# Notebook: a nanobody against an ArnR1-like winged helix-turn-helix domain

The target is an ArnR1-like winged helix-turn-helix domain-containing protein from Candidatus Bathyarchaeota archaeon. The binder is a nanobody of 118 residues, numbered sequentially along the chain.

Target sequence: MSRGVRRKTILPETAEVFYKGRWIKASEIVPERVPKTKIEEARNEIVRRVISEIQSSSESSLTRPELIKICEDVSKERGLKRRVNYRFLLERGILGRLKGTRRYFLTEKAKEIYPELFAS

Starting binder sequence: QVQLVESGGGLVQAGGSLRLSCAASRSIDNFVYIGWYRQAPGKQRELVADIDFLGNPDYADSVKGRFTIARDNAKNTAYLQMNSLKPEDTAVYYCNADDFDYPGDGLWGQGTQVTVSS

Folding the sequences together gives this model.
């Protein structure tokens, strides 16, 4: 059998595996192994909502609780087992915190990364 | 429950130095920032310095160049080195942190007194 069977590296969520000295369900080992395409889709929707909320805000910015709420809503709507938080927005430079405040603003890098979200 | 435990305050002569520490009861990797506010009697609490999860510091203008903030993730601790202290730096200094997942008003230490005599 030289070819024709793709090996699966991910067990069904209900399968029991031996992990750290005990048997547990496979889903308990890999909470961060949500397929990357599902996570990236959620991140893209979070970006879209963050841009929309900031553009409609009288303060042109969001607070940390507002960012967390957006992330919670998107994660729940997409059925993710673990919430996607807003850390990636800061890591990718999409948002920046204004010095001396607890408010987060869009950066020019956000326009470079997501030009289609700003062309409307 | 995460706790922030502050240390390093005290009385010092003007021009002197102090080093504040803020130790967290768990990993600070998920802290968006960790830093200090201060409050002098009869005044509002003001930001002194913080350092974000990428290591970027932010300083109030009144302390820039004199104070240095750092974090040590291995020890779950932040440090505020305070040099060239002035009497106007006299205040209670409060450690403060927020994390990416906790929606509340953040975590606060108990406060430590810094008194700078002239």
């Amino acid at each position: 059998m030289s070819r024709g069977v793709r090996r699966k590296t991910i067990l069904p969520e209900t399968a029991e595996v031996f992990y750290k000295g005990r048997w547990i369900k496979a889903s308990e080992i890999v909470p961060e192994r949500v397929p990357k395409t599902k996570i990236e889709e959620a991140r893209n929707e979070i970006v879209r909502r963050v841009i929309s909320e900031i553009q409609s805000s009288s303060e042109s910015s969001l607070t940390r609780p507002e960012l967390i709420k957006i992330c919670e809503d998107v994660s729940k709507e997409r059925g993710l087992k673990r919430r996607v938080n807003y850390r990636f927005l800061l890591e990718r430079g999409i948002l920046g915190r204004l010095k001396g405040t607890r408010r987060y603003f869009l950066t020019e890098k956000a326009k470079e990364i997501y030009p289609e979200l700003f062309a409307s | 429950q995460v706790q922030l435990v502050e240390s390093g305050g005290g009385l010092v002569q003007a021009g002197g130095s102090l080093r504040l520490s803020c130790a967290a009861s768990r990993s600070i990797d998920n802290f968006v920032y960790i830093g200090w506010y201060r409050q002098a009697p009869g005044k509002q609490r003001e930001l002194v310095a913080d350092i974000d999860f990428l290591g970027n510091p932010d300083y109030a203008d009144s302390v820039k160049g004199r104070f240095t903030i750092a974090r040590d993730n291995a020890k779950n601790t932040a440090y505020l080195q305070m040099n060239s202290l002035k009497p106007e730096d006299t205040a209670v200094y409060y450690c403060n942190a927020d994390d990416f997942d906790y929606p509340g008003d953040g975590l606060w230490g108990q406060g430590t007194q810094v008194t700078v005599s002239s």

All structures and binding effects here are calculated, not measured.

The site on the target combines two kinds of surface. One is rich in positive charge: Arg64 and Arg87 on helices, Arg97 on a strand, and Lys99 and Arg102 in loops, with Arg83 nearby. The other is a patch where Tyr86 and Leu90 offer aromatic and greasy surface, bordered by Asn85 and Glu91. The binder meets them with its three variable loops, CDR1, CDR2 and CDR3, and a few framework residues. Each mutant below is compared with the running best, which at first is the starting design.

## Mutant 1: Phe100 to Tyr

Phe100 sits in the binder's CDR3, where its ring lies against the target's Tyr86, Arg87 and Leu90. The substitution keeps the ring and adds a hydroxyl.

When you put Tyr100 into the binder, predicted affinity for the target falls sharply. The model no longer settles on a dependable placement, so no new contacts can be read. A likely reason is that the added polar group is unwelcome against this greasy patch. Phe100 stays.

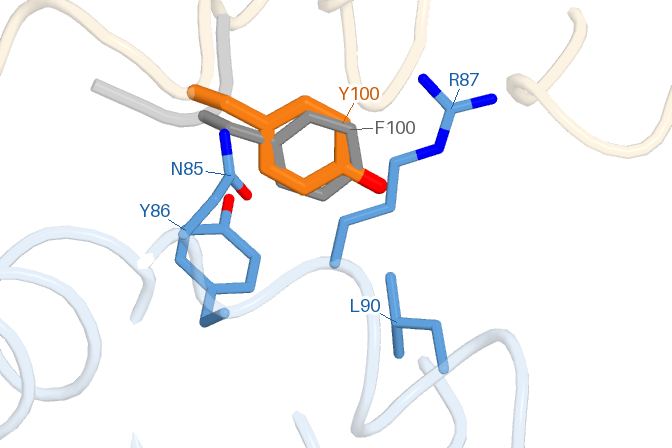
Phe100 to Tyr, with the old side chain in gray, the new one in orange and the target's Asn85, Tyr86, Arg87 and Leu90 in blue. Here and below, any dashes link polar atoms that lie close in one sampled model; the text follows the consensus of the predictions, so the two can differ.

## Mutant 2: Pro57 to Asp

Pro57, in CDR2, has no lasting contact with the target. The substitution swaps a rigid, neutral residue for an acid, on a binder that faces many positive charges.

If Asp57 is introduced, the predicted verdict for binding is no real change. The new acid finds no steady partner either, and elsewhere the binder's Asp98 loses its salt bridge with the target's Arg102. Asp57 probably sits too far from the target's charges to matter much. The running best keeps Pro57.

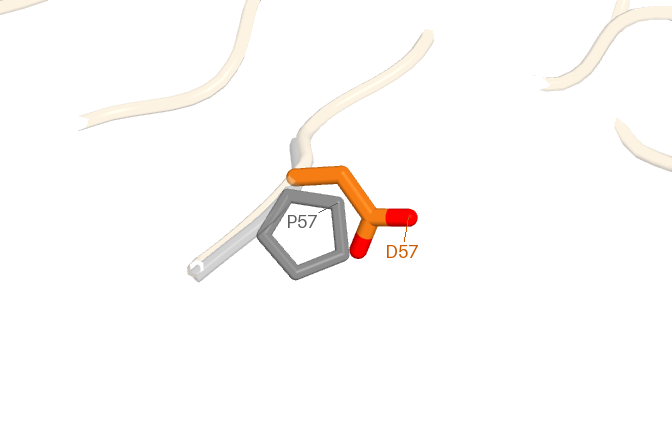
Pro57 to Asp, with no target residue close enough to be drawn.

## Mutant 3: Asp58 to Glu

Asp58, also in CDR2, lies against the target's Lys99, and its side chain hydrogen-bonds to the backbone of Gly100. Glutamate carries the same charge on a longer side chain.

As a variant of the running best, the Glu58 mutant is predicted to be about as effective a binder of the target. Glu58 keeps both old contacts and adds a salt bridge with Arg97. The extra reach seems to bring little, perhaps because an acid already serves this spot. Asp58 stays.

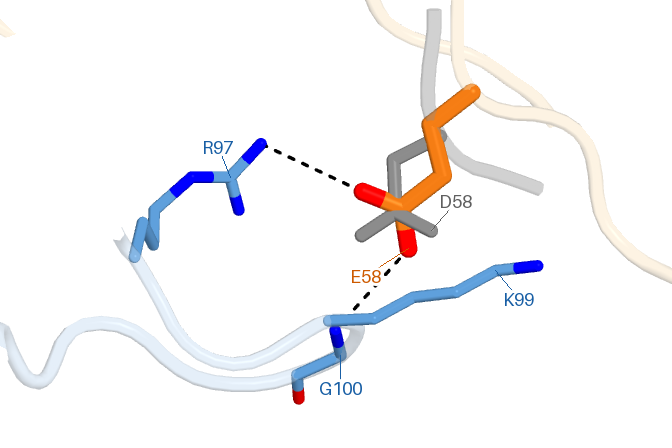
Asp58 to Glu, beside the target's Arg97, Lys99 and Gly100.

## Mutant 4: Asp99 to Tyr and Asp101 to Phe

Both residues belong to CDR3. Asp99 hydrogen-bonds to the target's Arg64 through its backbone. Asp101 does the same to Arg83, while also forming a salt bridge with Arg83 and a hydrogen bond to Asn85. The two substitutions replace acids with large aromatic residues.

Our model suggests that this pair strongly hinders recognition of the target. No trustworthy arrangement of the new side chains emerges. Removing two negative charges near arginines may well be costly, but the pair cannot be split into separate effects. Both aspartates stay.

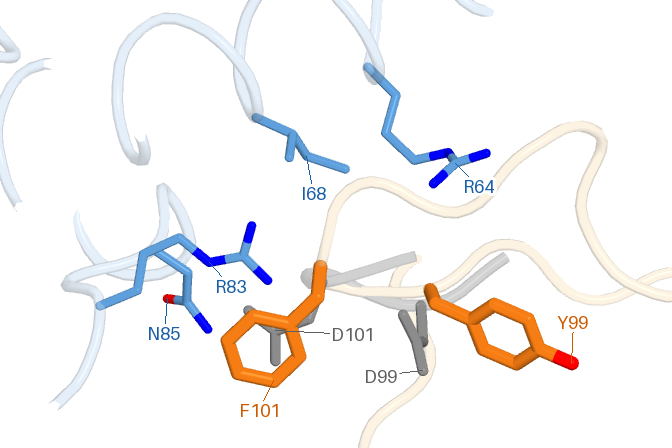
Asp101 to Phe and Asp99 to Tyr, laid onto the earlier design's pose, with the target's Arg64, Ile68, Arg83 and Asn85.

## Mutant 5: Phe53 to Val and Phe100 to Met

Phe53 in CDR2 rests against the target's Arg87, Leu90 and Glu91. Phe100 in CDR3 covers Tyr86, Arg87 and Leu90. Both substitutions keep a greasy side chain but remove the aromatic ring.

In the event of this double change, predicted affinity for the target will probably decrease by a large margin. The interface is left without a clear model. Losing two rings from the same patch is a plausible cause, though neither substitution can be blamed alone. Both phenylalanines stay.

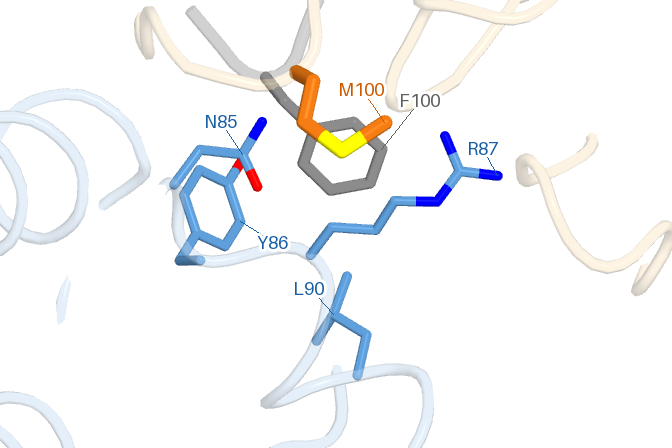
Phe100 to Met, laid onto the earlier design's pose, with the target's Asn85, Tyr86, Arg87 and Leu90.

## Mutant 6: Leu54 to Gln

Leu54, beside Phe53 in CDR2, makes only light contact with the target's Leu90. Glutamine is similar in size but polar.

When you put Gln54 into the binder, predicted affinity for the target rises. Gln54 now lightly touches Glu91 instead, and the binder's Tyr37 loses a hydrogen bond to Arg102. These contacts do not account for the gain; at most, a polar side chain may suit the charged neighbor better. Gln54 is carried forward.

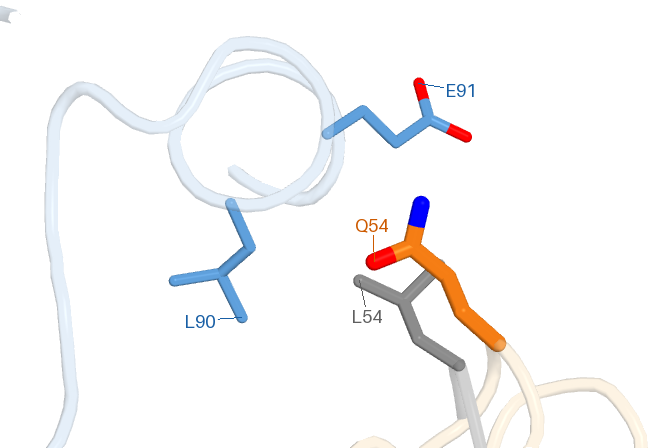
Leu54 to Gln, near the target's Leu90 and Glu91.

## Mutant 7: Val32 to Leu and Asp99 to Lys

Val32, in CDR1, grazes the target's Tyr86, Leu90 and Tyr104. Asp99, in CDR3, holds Arg64 by a backbone hydrogen bond. One substitution enlarges a greasy side chain; the other reverses a charge.

If both are introduced, the predicted verdict for binding is severe impairment. The modelled contacts become too uncertain to describe. A lysine near Arg64 should meet repulsion, which may contribute, but the effect of Leu32 is not separated from it. Val32 and Asp99 stay.

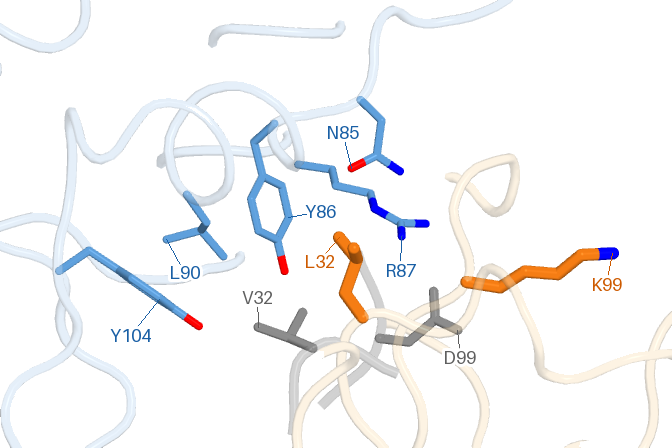
Val32 to Leu and Asp99 to Lys, with the target's Asn85, Tyr86, Arg87, Leu90 and Tyr104.

## Mutant 8: Gly104 to Glu

Gly104, near the end of CDR3, hydrogen-bonds to the target's Arg64 through its backbone. The substitution gives this position a long, acidic side chain.

As a variant of the running best, the Glu104 mutant is predicted to bind the target about equally well. The backbone bond to Arg64 persists, which probably explains the tolerance. Elsewhere, the binder's Tyr33 gains a hydrogen bond to Arg102 and its Asp61 a salt bridge with Lys99, without a visible benefit. Gly104 stays.

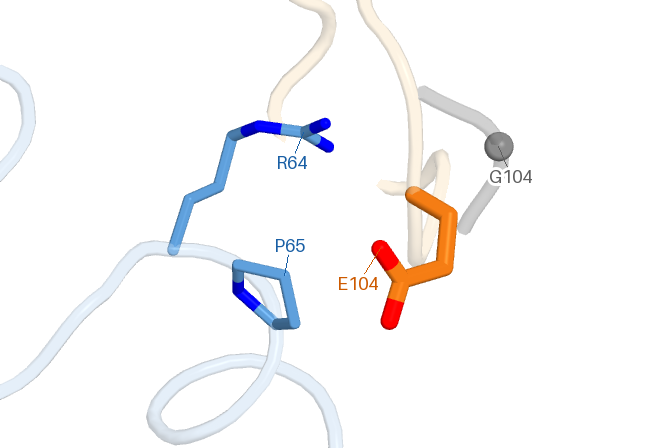
Gly104 to Glu, the old binder laid onto the new pose, with the target's Arg64 and Pro65.

## Mutant 9: Phe100 to Leu

Phe100 still lies against the target's Tyr86, Arg87 and Leu90. Leucine keeps the greasy character but is smaller and has no ring.

Our model suggests that this substitution strongly hinders recognition of the target. It offers no firm position for Leu100. Greasiness alone seems insufficient here; the flat ring of phenylalanine probably covers the patch better. Phe100 stays.

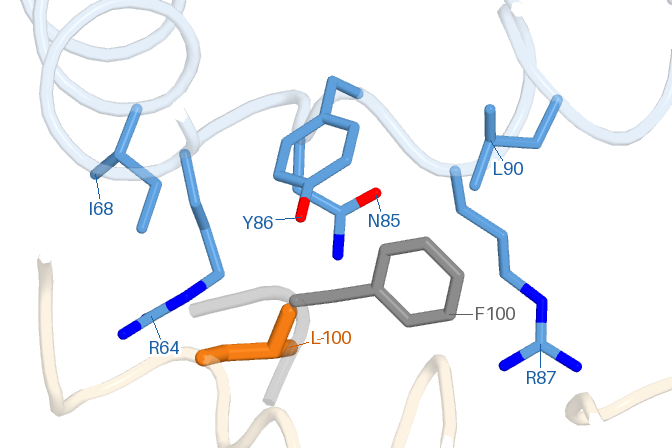
Phe100 to Leu, laid onto the earlier design's pose, with the target's Arg64, Ile68, Asn85, Tyr86, Arg87 and Leu90.

## Mutant 10: Asp58 to Glu, with Gln54 present

This is the substitution of mutant 3, now in a binder carrying Gln54. Here Asp58 lies against the target's Lys99, without the earlier bond to Gly100.

In the event of Glu58, predicted affinity for the target will probably stay put. Glu58 touches Lys99, forms a salt bridge with Arg97 and hydrogen-bonds to the backbone of Gly100. The binder's Tyr33 and Tyr37 also gain hydrogen bonds to Arg102. The contacts do not explain why so many additions leave the prediction level. Asp58 stays.

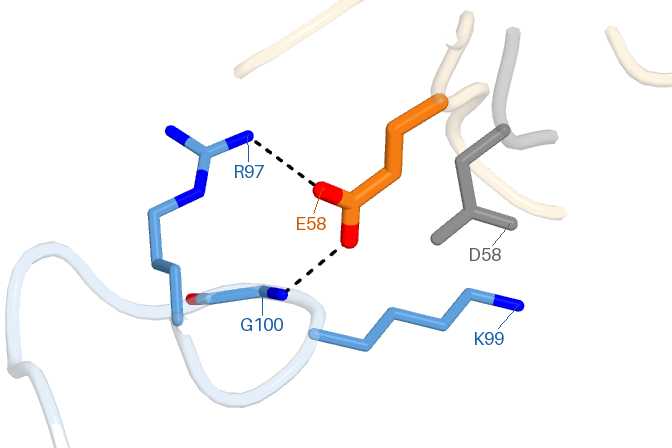
Asp58 to Glu in the Gln54 binder, beside the target's Arg97, Lys99 and Gly100.

## Mutant 11: Phe100 to Tyr and Tyr102 to Asp

Phe100 keeps its place against Tyr86, Arg87 and Leu90. Tyr102, also in CDR3, hydrogen-bonds to the target's Arg64 through its backbone. One substitution adds a hydroxyl, the other trades an aromatic residue for an acid.

When you put both into the binder, predicted affinity for the target falls steeply. The new contacts cannot be resolved. Tyr100 alone has a similarly large cost in mutant 1, so it may be enough to explain the loss; what Asp102 does remains open. Both original residues stay.

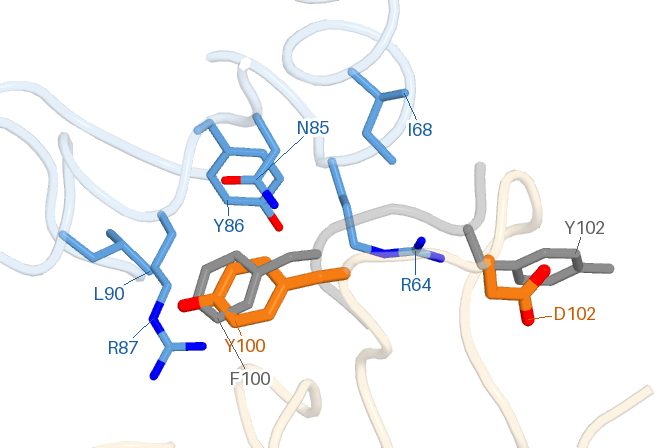
Phe100 to Tyr and Tyr102 to Asp, laid onto the earlier design's pose, with the target's Arg64, Ile68, Asn85, Tyr86, Arg87 and Leu90.

## Mutant 12: Val32 to Asp

Val32 in CDR1 has only slight contact with the target's Tyr86, Leu90 and Tyr104. The substitution puts a small acid between two tyrosines.

If Asp32 is introduced, the predicted verdict for binding is improvement. Asp32 hydrogen-bonds to Tyr86 and Tyr104 and rests against Tyr86. The binder's Tyr33 and Tyr37 gain hydrogen bonds to Arg102, and Phe100 now touches Asn85. The likely reason is that aspartate can hydrogen-bond to the tyrosines, which valine's side chain cannot. Asp32 joins Gln54 in the running best.

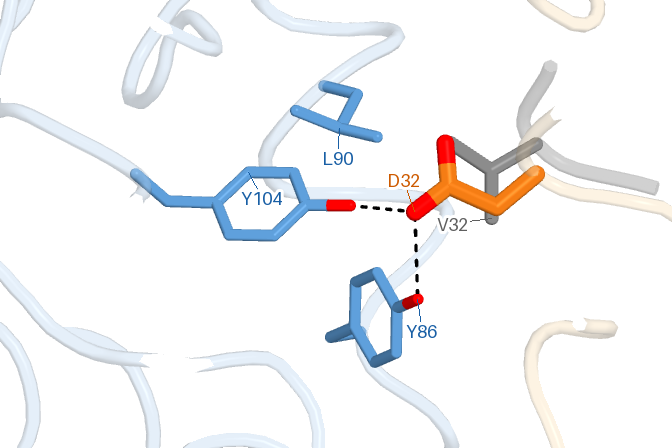
Val32 to Asp, with the target's Tyr86, Leu90 and Tyr104.

## Mutant 13: Tyr33 to Ile

Tyr33, next door in CDR1, lies against the target's Arg102 and hydrogen-bonds to it. Isoleucine is smaller and cannot make that bond.

As a variant of the running best, the Ile33 mutant is predicted to be a stronger binder of the target. Ile33 rests against both Arg97 and Arg102, and the binder's Asp98 gains a salt bridge with Arg102. Perhaps the smaller side chain leaves Arg102 freer to pair with that acid. Ile33 is carried forward.

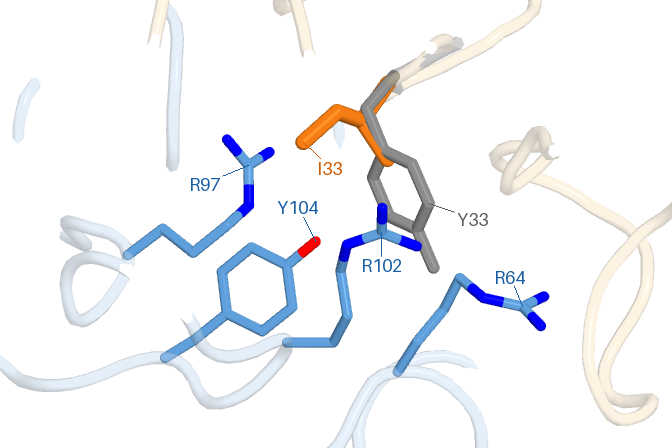
Tyr33 to Ile, with the target's Arg64, Arg97, Arg102 and Tyr104.

## Mutant 14: Asp29 to Ser and Asp101 to Tyr

Asp29 in CDR1 holds the target's Arg87 by a backbone hydrogen bond and a salt bridge. Asp101 in CDR3 pairs with Arg83 through a backbone hydrogen bond and a salt bridge, and both touches and hydrogen-bonds to Asn85. Both substitutions remove a negative charge.

Our model suggests that this pair greatly hinders recognition of the target. Ser29 keeps only the backbone bond to Arg87, and Tyr101 keeps only its contact with Asn85. The loss of two salt bridges fits the result, but the shares are unknown. Both aspartates stay.

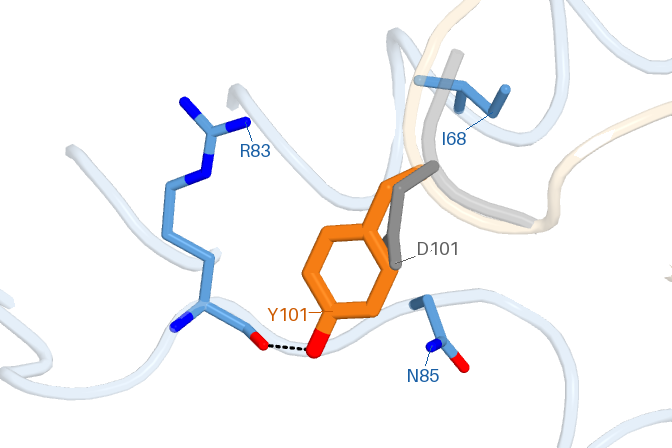
Asp101 to Tyr, with the target's Ile68, Arg83 and Asn85.

## Mutant 15: Asp58 to Tyr

Asp58 again lies against Lys99 and hydrogen-bonds to the backbone of Gly100. Tyrosine gives up the charge for a broad aromatic surface.

In the event of Tyr58, predicted affinity for the target will probably hold steady. Tyr58 rests against Lys99 and Gly100, and the binder's framework residue Leu47 now touches Gly100 too. Wider contact may simply offset the lost charge and hydrogen bond. Asp58 stays.

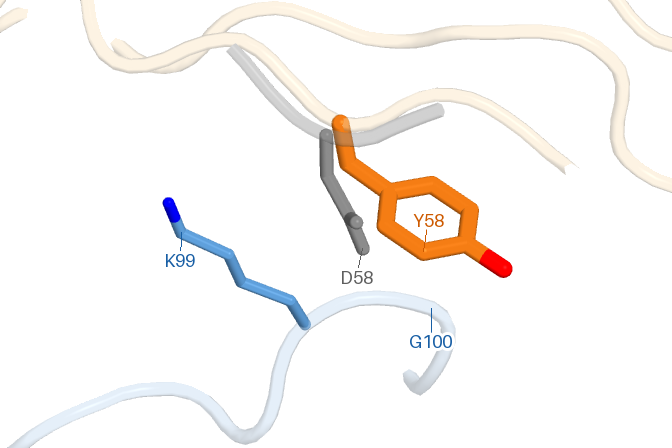
Asp58 to Tyr, beside the target's Lys99 and Gly100.

## Mutant 16: Phe53 to Gly and Asp98 to Glu

Phe53 in CDR2 covers the target's Arg87, Leu90 and Glu91. Asp98 in CDR3 lies against Arg64 and forms salt bridges with Arg64 and Arg102. One substitution removes a whole side chain; the other lengthens an acid.

When you put both into the binder, predicted affinity for the target drops heavily. Gly53 has no steady contact, whereas Glu98 keeps both salt bridges and also touches Arg102. The visible loss is therefore at position 53, though Glu98 is not cleared without a test of its own. Phe53 and Asp98 stay.

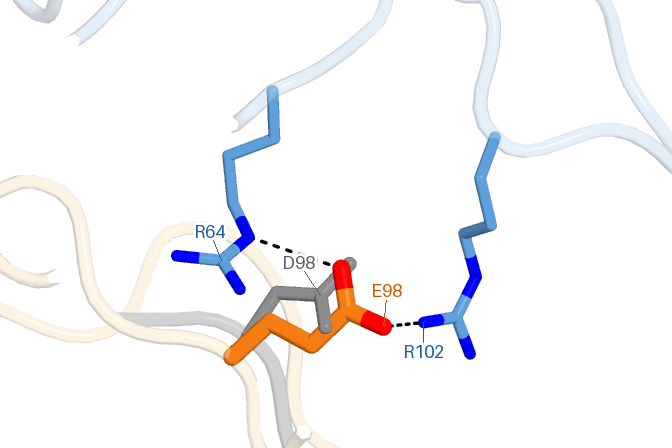
Asp98 to Glu, with the target's Arg64 and Arg102.

## Mutant 17: Phe100 to Ser

Phe100 now rests against the target's Asn85, Tyr86, Arg87 and Leu90. Serine is small and polar.

If Ser100 is introduced, the predicted verdict for binding is marked impairment. The model cannot place the altered loop with any assurance. Serine probably has too little greasy surface to cover the patch. Phe100 stays.

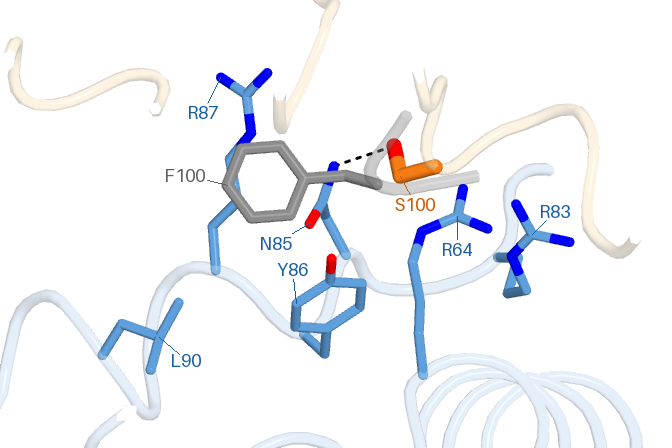
Phe100 to Ser, with the target's Arg64, Arg83, Asn85, Tyr86, Arg87 and Leu90.

## Mutant 18: Asp32 to Tyr

Asp32, carried since mutant 12, hydrogen-bonds to the target's Tyr86 and Tyr104 and rests against Tyr86. Tyrosine is much larger and uncharged.

As a variant of the running best, the Tyr32 mutant is predicted to be a far weaker binder of the target. Its contacts cannot be read with any certainty. The bulk of the new side chain may not fit where a small acid does. Asp32 stays.

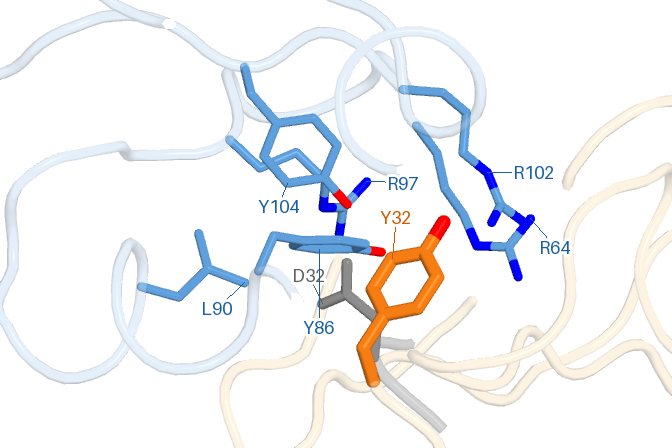
Asp32 to Tyr, with the target's Arg64, Tyr86, Leu90, Arg97, Arg102 and Tyr104.

## Mutant 19: Ile34 to Met and Asp58 to Tyr

Ile34 in CDR1 has no steady contact with the target. Asp58 touches Lys99 and hydrogen-bonds to the backbone of Gly100. Here Tyr58 returns, together with a flexible, greasy methionine at position 34.

Our model suggests that the pair enhances recognition of the target. Met34 still makes no steady contact; Tyr58 rests against Lys99 and Gly100, and Leu47 again touches Gly100. Tyr58 alone leaves the prediction level in mutant 15, so Met34 may help, alone or in combination, but the contacts do not show how. Both substitutions are carried forward.

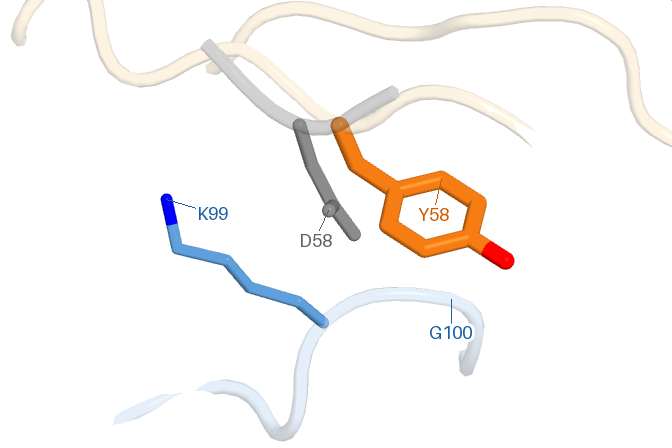
Asp58 to Tyr, beside the target's Lys99 and Gly100.

## The overall best

The last mutant is the overall best, with Asp32, Ile33, Met34, Gln54 and Tyr58. It is predicted to bind far better than the starting design.

Final binder sequence: QVQLVESGGGLVQAGGSLRLSCAASRSIDNFDIMGWYRQAPGKQRELVADIDFQGNPYYADSVKGRFTIARDNAKNTAYLQMNSLKPEDTAVYYCNADDFDYPGDGLWGQGTQVTVSS

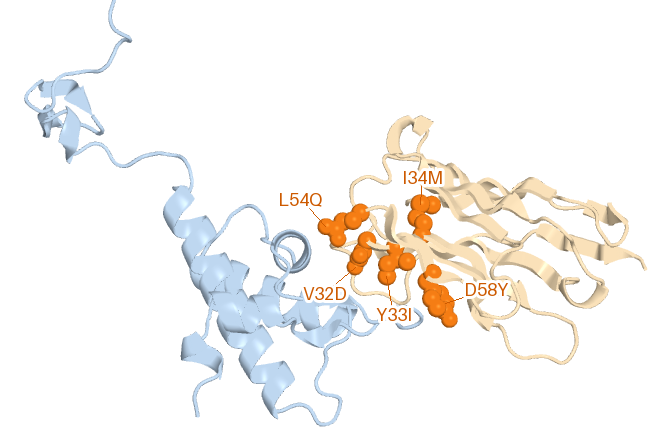
The whole final complex, with the target in pale blue, the binder in pale orange and the side chains that differ from the start as orange spheres.

## What this target wants from a binder

The predictions favor an aromatic, purely greasy side chain over the patch around Tyr86 and Leu90. Phe100 is the clearest case: Tyr, Leu and Ser each bring a large predicted loss, and Met does so alongside a change at Phe53. Phe53 probably matters too, but it is only ever changed with a partner.

Around the patch, the predictions favor acids facing arginines. In the final model, Asp50 pairs with Arg97 and Arg102, and Asp98 with Arg64 and Arg102. Asp99 and Asp101 look worth keeping, with the caution that they are changed only in pairs. Lysine at 99 is best avoided, since it adds positive charge near Arg64.

In CDR1, a small acid at position 32 suits Tyr86 and Tyr104, while bulky Tyr is disfavored. Ile at 33 is favored over Tyr against Arg97 and Arg102. Gln at 54 is favored over Leu, for reasons the contacts leave unclear.

Other positions are more forgiving. Position 58 accepts Asp, Glu or Tyr about equally by itself, and Tyr58 belongs to a predicted gain only together with Met34. Pro57 and Gly104 each tolerate an acid without clear benefit. New contacts at such places are weak evidence of tighter binding: several mutants gain them while their predicted affinity stays level.